Scientist: A phenylalanine on a loop marks this site on an acetaldehyde dehydrogenase from Bacilli. The target sequence is: MEKVIATEAATKLIQQLQSVHGELIFVHSEGCCDGTSPICMTKGDFYLGSRDEQIGEVVGVPYFMHNSNFSYWQHLQIIIDVSDGMGNSFSLESTENKSFIIRAKAL

The starting nanobody is: QLQLVESGGGLVQAGGSMRLSCAASGTHDRIVMGWHRQAPGKQRELVAKIGKLSNEADDSVKGRFTISRDNTKNTVYLQMNSLKVEDTAVYYCAALGYDPGWRLYWGQGTQVTVSS

Computed backbone of the complex, before any changes:
């Protein structure tokens, strides 16, 4: 079972963003009030460091998570889905009036 | 913990200009920063962001709003020109930074009111 997967809707949106923006990256983000969300940006616009590890890949897009989050997620599958309506993040899909969201499933 | 302090809001007439400032405090040197706004009864929306290589403004404000960064002060600015009544909102500074892991941080917000 893959650690990170995408729904059909998320796959289509990722492909659309790739065609417009080129190479993409997902970064796992967490906040107390916004909950957990993936942030999608163009590759090179993130400041990745040695503690950011690629934990999966969807549609050729690497998914990174800071290792401080590993204990919580180590037994969970990450499922990237799409919600209608613009999210409150810096993520590229907001220009399409959509939000990437995370669903979790036990591994 | 990263803290964000906005300043520069207030009352302005339509067609006018205003500059918002956001100072980030903390030990983070890897910060994607930007501005969101929320009008009464509406969802918070991205206005502009500045990352490592690029800066971008949302299409609704493109050409009128410009985001910039002062690298020496860890501060971002939102220059707002040709303001419209529709720009009236609470403007929030936001940052995506490390502490620990990637986290989204919000300022307290600053009111911008554009009168006709």
């Amino acid at each position: 079972m893959e650690k990170v997967i995408a729904t059909e809707a998320a796959t289509k949106l990722i492909q659309q963003l790739q065609s417009v923006h080129g190479e993409l990256i997902f970064v796992h983000s967490e906040g107390c009030c916004d909950g957990t969300s993936p942030i999608c940006m163009t590759k090179g616009d993130f400041y990745l460091g040695s503690r950011d590890e690629q934990i999966g890949e969807v549609v050729g897009v690497p998914y990174f998570m800071h290792n401080s989050n590993f204990s919580y997620w180590q037994h969970l599958q990450i499922i990237i889905d799409v919600s209608d309506g613009m999210g409150n993040s810096f993520s590229l899909e907001s220009t399409e009036n959509k939000s990437f969201i995370i669903r979790a499933k036990a591994l | 913990q990263l803290q964000l302090v906005e300043s520069g809001g207030g009352l302005v007439q339509a067609g006018g200009s205003m500059r918002l400032s956001c100072a980030a405090s903390g030990t983070h040197d890897r910060i994607v920063m930007g501005w969101h706004r929320q009008a009464p009864g509406k969802q918070r929306e991205l206005v502009a962001k500045i990352g490592k290589l690029s800066n971008e403004a949302d299409d609704s404000v493109k050409g009128r709003f410009t985001i910039s960064r002062d690298n020496t002060k860890n501060t971002v600015y939102l220059q707002m020109n040709s303001l419209k009544v529709e720009d009236t909102a609470v403007y929030y500074c936001a940052a995506l930074g490390y502490d620990p892991g990637w986290r989204l941080y919000w300022g307290q917000g600053t009111q911008v009111t554009v009168s006709s």

How do they meet?

Colleague: Every structure and outcome here is a computed prediction, untested by experiment. Numbering runs sequentially along each chain, with no antibody scheme. That phenylalanine, target Phe90, lies against binder residues including Val32, His36, Lys49, Leu96 and Leu104. The binder's CDR2 loop hydrogen-bonds to target Asp45, while its CDR3 sets Trp102 against target Val27 and Phe46.

Scientist: Tell me plainly whether Gly51Ala helps or harms predicted binding.

Colleague: It helps, and this candidate becomes the incumbent, our best so far. The CDR2 glycine only grazes target Asp45 and Tyr47, whereas alanine rests against Asp45. Its methyl group may fill a small gap and steady the loop.

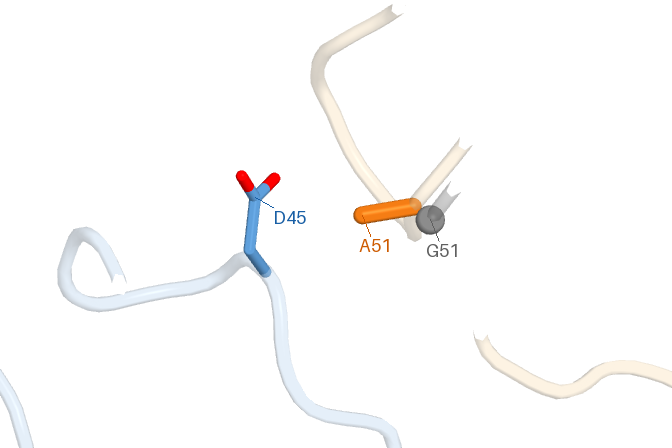
Gly51Ala beside target Asp45, with the old side chain gray, the new one orange and target residues blue. Only one of the repeated predictions is pictured each time, with dashes for its possible hydrogen bonds; the description keeps to bonds found in a majority of the models.

Scientist: Does Ile31Thr/Arg103Lys make the modelled binder less effective?

Colleague: No, about equally effective, so the incumbent stays. CDR1 position 31 gives up a faint contact with target Tyr47. In CDR3, lysine keeps the positive charge and skims target Ser29 and Glu30 as arginine does. Both positions seem peripheral.

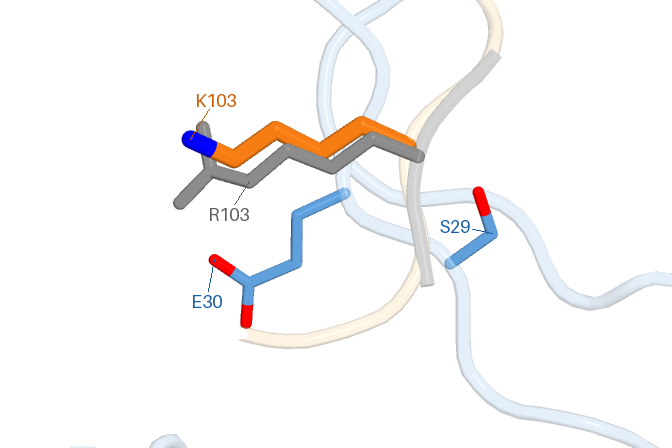
Arg103Lys near target Ser29 and Glu30.

Scientist: Would Val32Met/Lys52Trp bind less well than the incumbent?

Colleague: Yes, far less well, by prediction. In CDR1, methionine trades target Tyr47 for Asp45. In CDR2, tryptophan loses lysine's backbone hydrogen bond to Asp45, and binder Leu53 and Ser54 lose theirs too. The added bulk may displace the loop, though either mutation could be responsible.

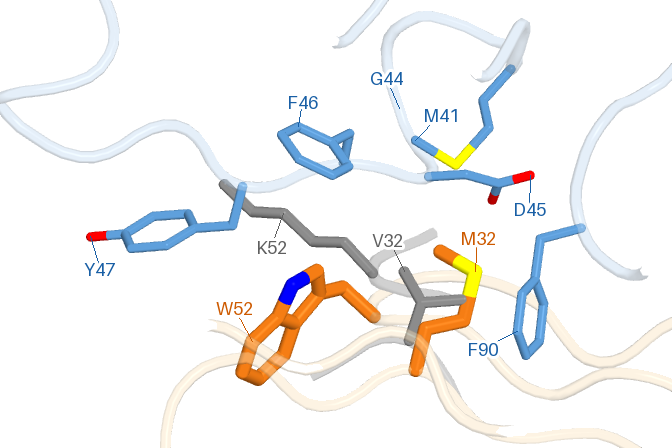
Val32Met/Lys52Trp among target Met41, Asp45, Tyr47 and Phe90.

Scientist: Does Arg30Ile/Pro100Tyr lose or gain affinity relative to the incumbent?

Colleague: It loses predicted affinity. Arg30 in CDR1 lies against target Tyr47, but the shorter isoleucine finds no lasting partner. Tyrosine in CDR3 merely brushes target His66, Ser68 and Asn69. Two CDR2 backbone bonds to target Asp45 also disappear.

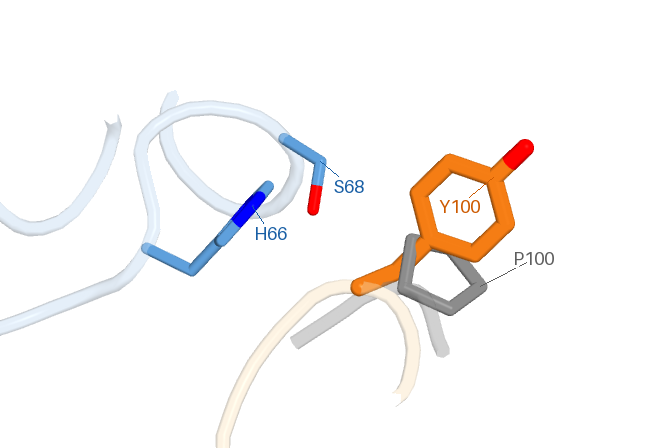
Pro100Tyr near target His66 and Ser68.

Scientist: Does Arg30Leu/Gly101Leu help or harm binding?

Colleague: It harms predicted binding greatly. Leu101 in CDR3 gains contact with target Glu30, but position 30 again lets go of target Tyr47, and binder Lys52 and Leu53 lose their backbone bonds to target Asp45. The new contact apparently cannot compensate.

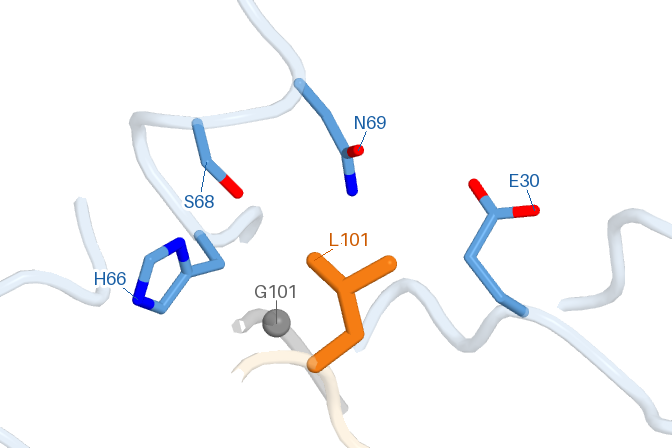
Gly101Leu with target Glu30, His66, Ser68 and Asn69.

Scientist: Does Lys52Tyr/Pro100Leu render the binder less effective?

Colleague: Yes, less effective in the prediction. Leu100 gains a backbone hydrogen bond to target Ser68, yet Tyr52 hardly reaches target Asp45, and all three CDR2 backbone bonds to it vanish. As with tryptophan, an aromatic ring at 52 may fit poorly.

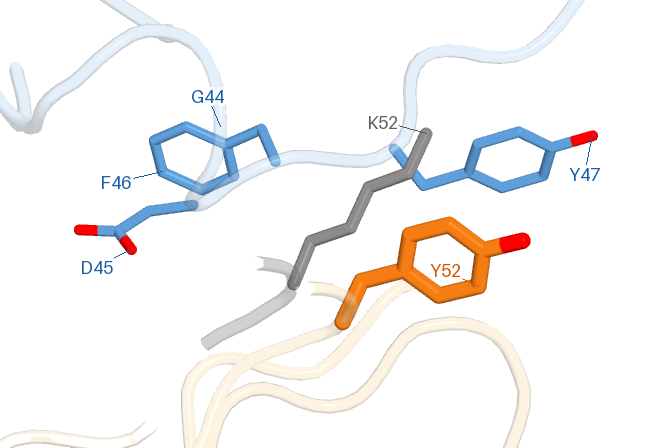
Lys52Tyr beside target Gly44, Asp45, Phe46 and Tyr47.

Scientist: Would Lys49Gly/Leu53Phe bind less well than the incumbent?

Colleague: Yes, it is expected to bind far less well. In the incumbent's CDR2, Lys49 lies against target Phe90 and bonds to its backbone, while Leu53 meets target Gly44 and Asp45. This candidate cannot be placed reliably, so its contacts offer no explanation.

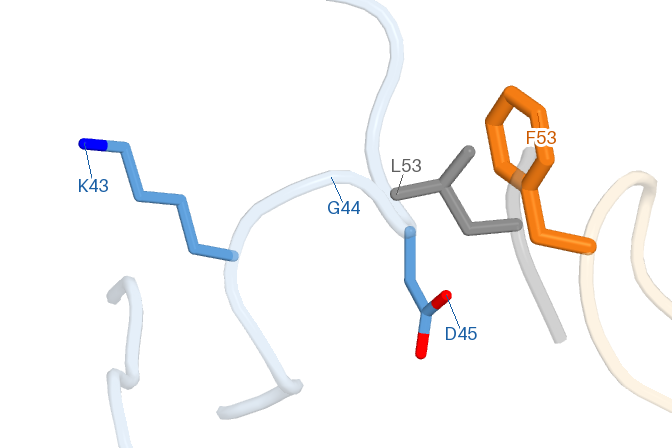
Leu53Phe with target Lys43, Gly44 and Asp45.

Scientist: Does Val32Ile lose or gain affinity?

Colleague: Neither, as computed, so valine stays. Isoleucine keeps target Met41 and Tyr47 and exchanges Phe90 for Phe46. This hydrophobic patch seems to accept either branched side chain.

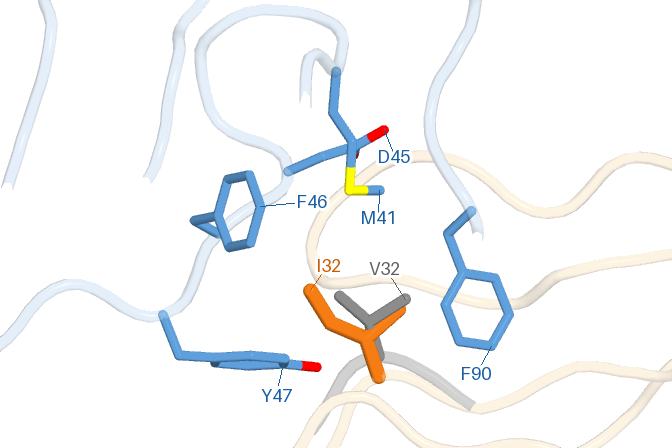
Val32Ile among target Met41, Phe46, Tyr47 and Phe90.

Scientist: Tell me whether Arg30Val/Pro100Asn helps or harms.

Colleague: It harms modelled binding. Asn100 only skirts target Arg51, His66 and Ser68, while Val30 loses target Tyr47 and CDR2 sheds backbone bonds to target Asp45. All three aliphatic replacements of Arg30 share that pattern, suggesting arginine supports this region, although none is tested alone.

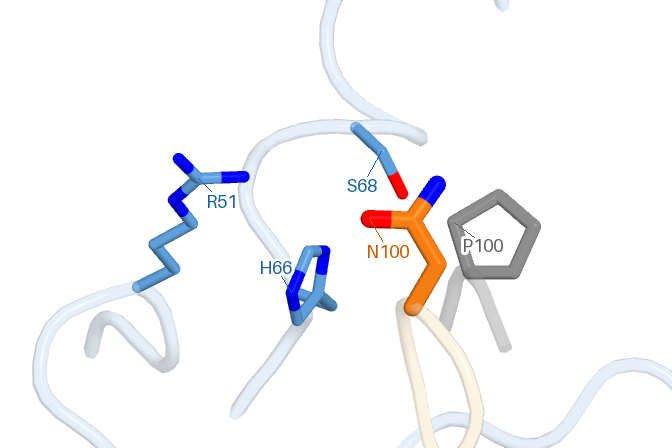
Pro100Asn near target Arg51, His66 and Ser68.

Scientist: Does Leu53Gln/Ser54Asn make the binder less effective?

Colleague: Yes, its predicted binding is weaker. Gln53 still meets target Gly44 but loses the backbone bond to target Asp45. Asn54 bonds to Asp45 and adds a bond to target Thr42. With gains as well as a loss, the contacts don't clearly explain the decline.

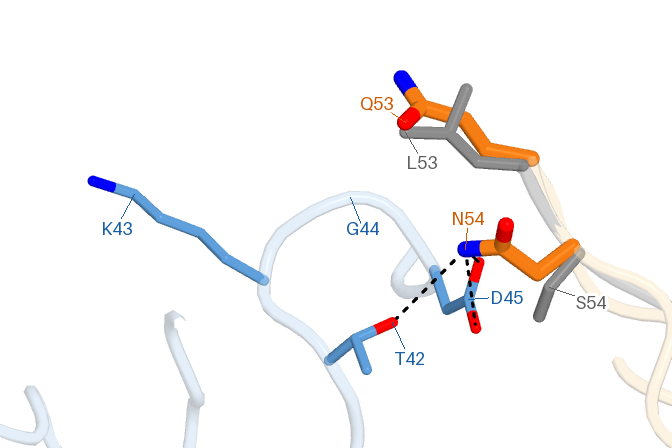
Leu53Gln/Ser54Asn beside target Thr42, Lys43, Gly44 and Asp45.

Scientist: Would Gly101Asp/Leu104Thr bind less well than the incumbent?

Colleague: No, it is predicted to bind better, and both CDR3 mutations join Ala51 in the incumbent. Glycine only grazes target His66 and Ser68, whereas Asp101 settles against target Glu30, taking over a backbone-to-backbone bond from binder Trp102. That bond needs no attraction between the two acidic side chains. Trp102 gains packing against target Ser29 and Leu48, and Thr104 keeps target Phe90 while bonding to target Asn88. Either mutation could supply the benefit.

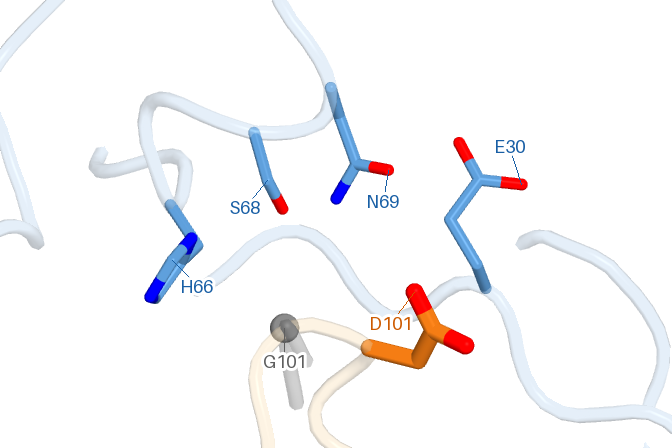
Gly101Asp with target Glu30, His66, Ser68 and Asn69.

Scientist: Does Val32Met/Ala95Ile lose or gain affinity against that incumbent?

Colleague: It loses much of its predicted affinity. Met32 drops target Tyr47, and Ile95 in CDR3 scarcely touches target Phe90, just like alanine. Binder Lys52 also loses its backbone bond to target Asp45. The larger side chains may disturb neighboring loops.

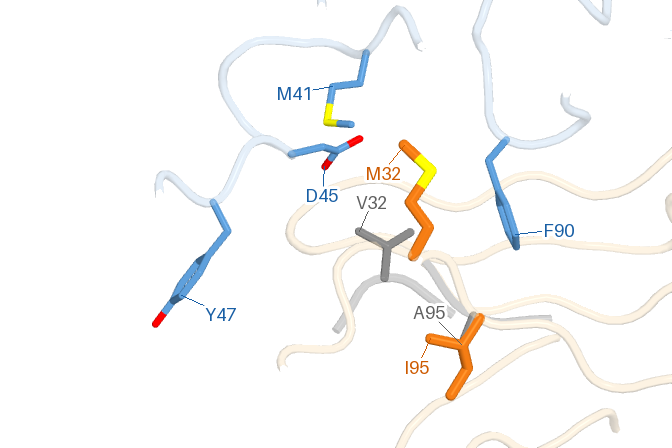
Val32Met/Ala95Ile among target Met41, Asp45, Tyr47 and Phe90.

Scientist: Plainly, does Ala51Asn/Asp101Phe help or harm?

Colleague: It harms computed binding severely. Phe101 preserves aspartate's contacts with target Glu30, but Asn51 loses alanine's close fit against target Asp45, and binder Lys52 loses its hold there too. I infer that position 51 has little room, though phenylalanine may contribute.

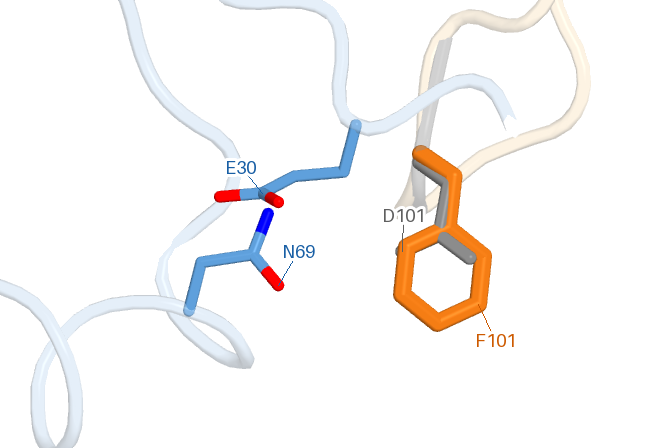
Asp101Phe near target Glu30 and Asn69.

Scientist: Does Lys52Glu/Trp102Phe render the binder less effective?

Colleague: Yes, far less effective, as modelled. Glu52 loses the backbone bond to target Asp45, plausibly through repulsion between like charges. Phe102 keeps target Val27, Ser29 and Phe46 but loses target Leu48 and Asp52. Its ring is smaller and lacks the nitrogen with which tryptophan can hydrogen-bond to that aspartate.

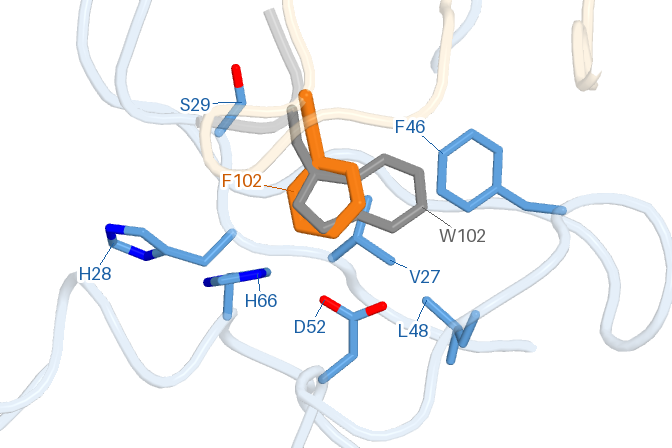
Trp102Phe among target Val27, Ser29, Phe46, Leu48 and Asp52.

Scientist: Would Met33Tyr/Arg103His bind less well than the incumbent?

Colleague: Yes, much less well in the prediction. CDR1 position 33 only brushes target Phe90 either way. His103 gives up arginine's contact with target Gly31, binder Asp101 bonds differently to target Glu30, and binder His36 loses packing against target Ser89. These modest changes don't fully explain so large a drop.

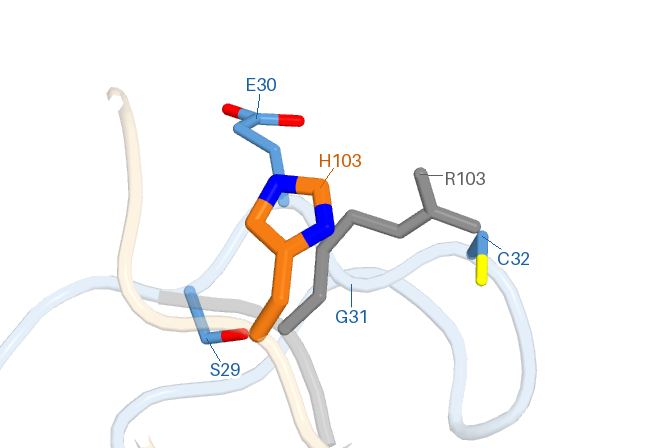
Arg103His beside target Ser29, Glu30, Gly31 and Cys32.

Scientist: Does Ile31Tyr/Ser54Thr lose or gain affinity?

Colleague: It gains predicted affinity, and both mutations enter the incumbent. Thr54 retains serine's hydrogen bonds to target Asp45 and adds packing there, probably through its extra methyl. Tyr31, like isoleucine, only skims target Tyr47. That points toward threonine without isolating it. Binder Thr104 loses its bond to target Asn88, which therefore seems dispensable.

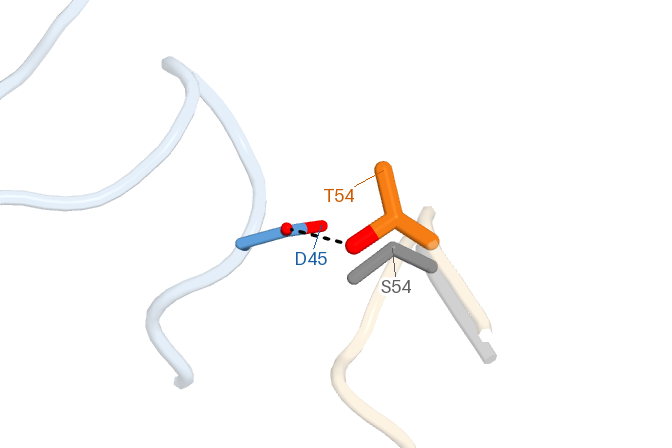
Ser54Thr beside target Asp45.

Scientist: Tell me whether Leu96Trp/Thr104Trp helps or harms.

Colleague: It harms predicted binding greatly. In CDR3, Trp96 keeps target Ile39 and Phe90 but loses Phe46. Trp104 adds contacts with target Asp34 and Asn88, yet the binder shifts, and its Val32 leaves target Met41 and Tyr47. Two large rings probably overcrowd the space around Phe90.

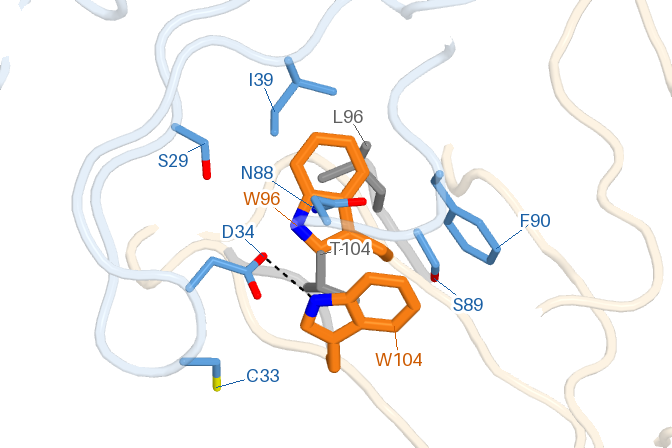
Leu96Trp/Thr104Trp among target Asp34, Ile39, Asn88 and Phe90.

Scientist: Does Val32Lys/Gly34Arg make the binder less effective?

Colleague: Yes, far less effective, by prediction. In CDR1, Lys32 forms a salt bridge with target Asp45 but abandons target Met41 and Tyr47. Arg34 bonds to the backbone of target Ser89 and presses on target Phe90, which glycine hardly touches, while binder His36 and Lys49 lose that ring. The new polar bonds seem a poor exchange for hydrophobic packing.

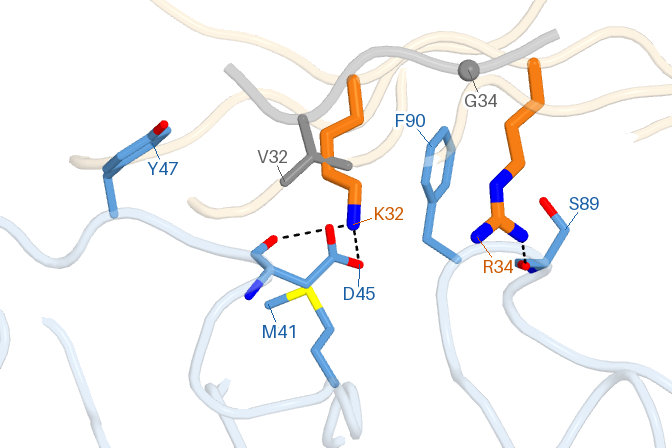
Val32Lys/Gly34Arg among target Met41, Asp45, Tyr47, Ser89 and Phe90.

Scientist: Which candidate is best overall?

Colleague: The one carrying Ile31Tyr/Gly51Ala/Ser54Thr/Gly101Asp/Leu104Thr. It is predicted to bind far better than the start, with a confidently modelled interface. Its sequence is: QLQLVESGGGLVQAGGSMRLSCAASGTHDRYVMGWHRQAPGKQRELVAKIAKLTNEADDSVKGRFTISRDNTKNTVYLQMNSLKVEDTAVYYCAALGYDPDWRTYWGQGTQVTVSS

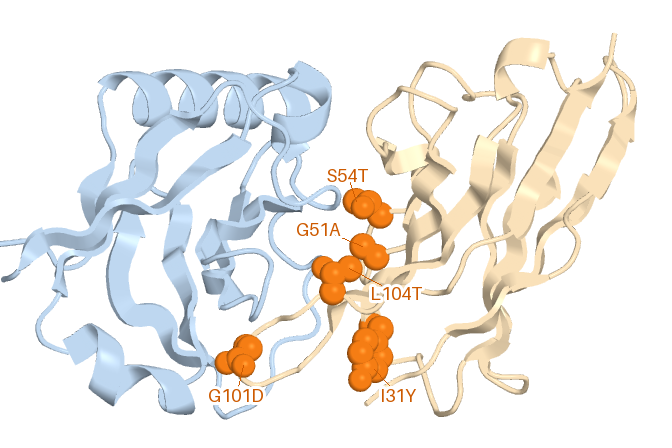
The final complex, with the target pale blue, the binder pale orange and side chains that differ from the start as orange spheres.

Scientist: What does this target want from a binder?

Colleague: The predictions favor three anchors. First, CDR2 lays the backbone of Lys52, Leu53 and Thr54 along target Asp45, with a small alanine at 51 and a compact hydroxyl side chain at 54. Nearby, binder Arg30 rests on target Tyr47. Many weaker candidates lose those backbone bonds, even when their mutations lie elsewhere.

Second, target Phe90 is enclosed by binder Val32, His36, Lys49, Ala94, Leu96 and Thr104. Position 32 suits valine or isoleucine, and moderate size seems preferable at 96 and 104.

Third, binder Trp102 supplies both a broad ring against target Val27, Phe46 and Leu48 and a hydrogen bond to target Asp52, while binder Asp101 pairs its backbone with target Glu30.

The predictions argue against aromatic or acidic residues at binder position 52, aliphatic replacements for Arg30, and extra bulk or charge around target Phe90, although that evidence comes from paired mutations. They favor modest changes that add contact while leaving all three anchors seated.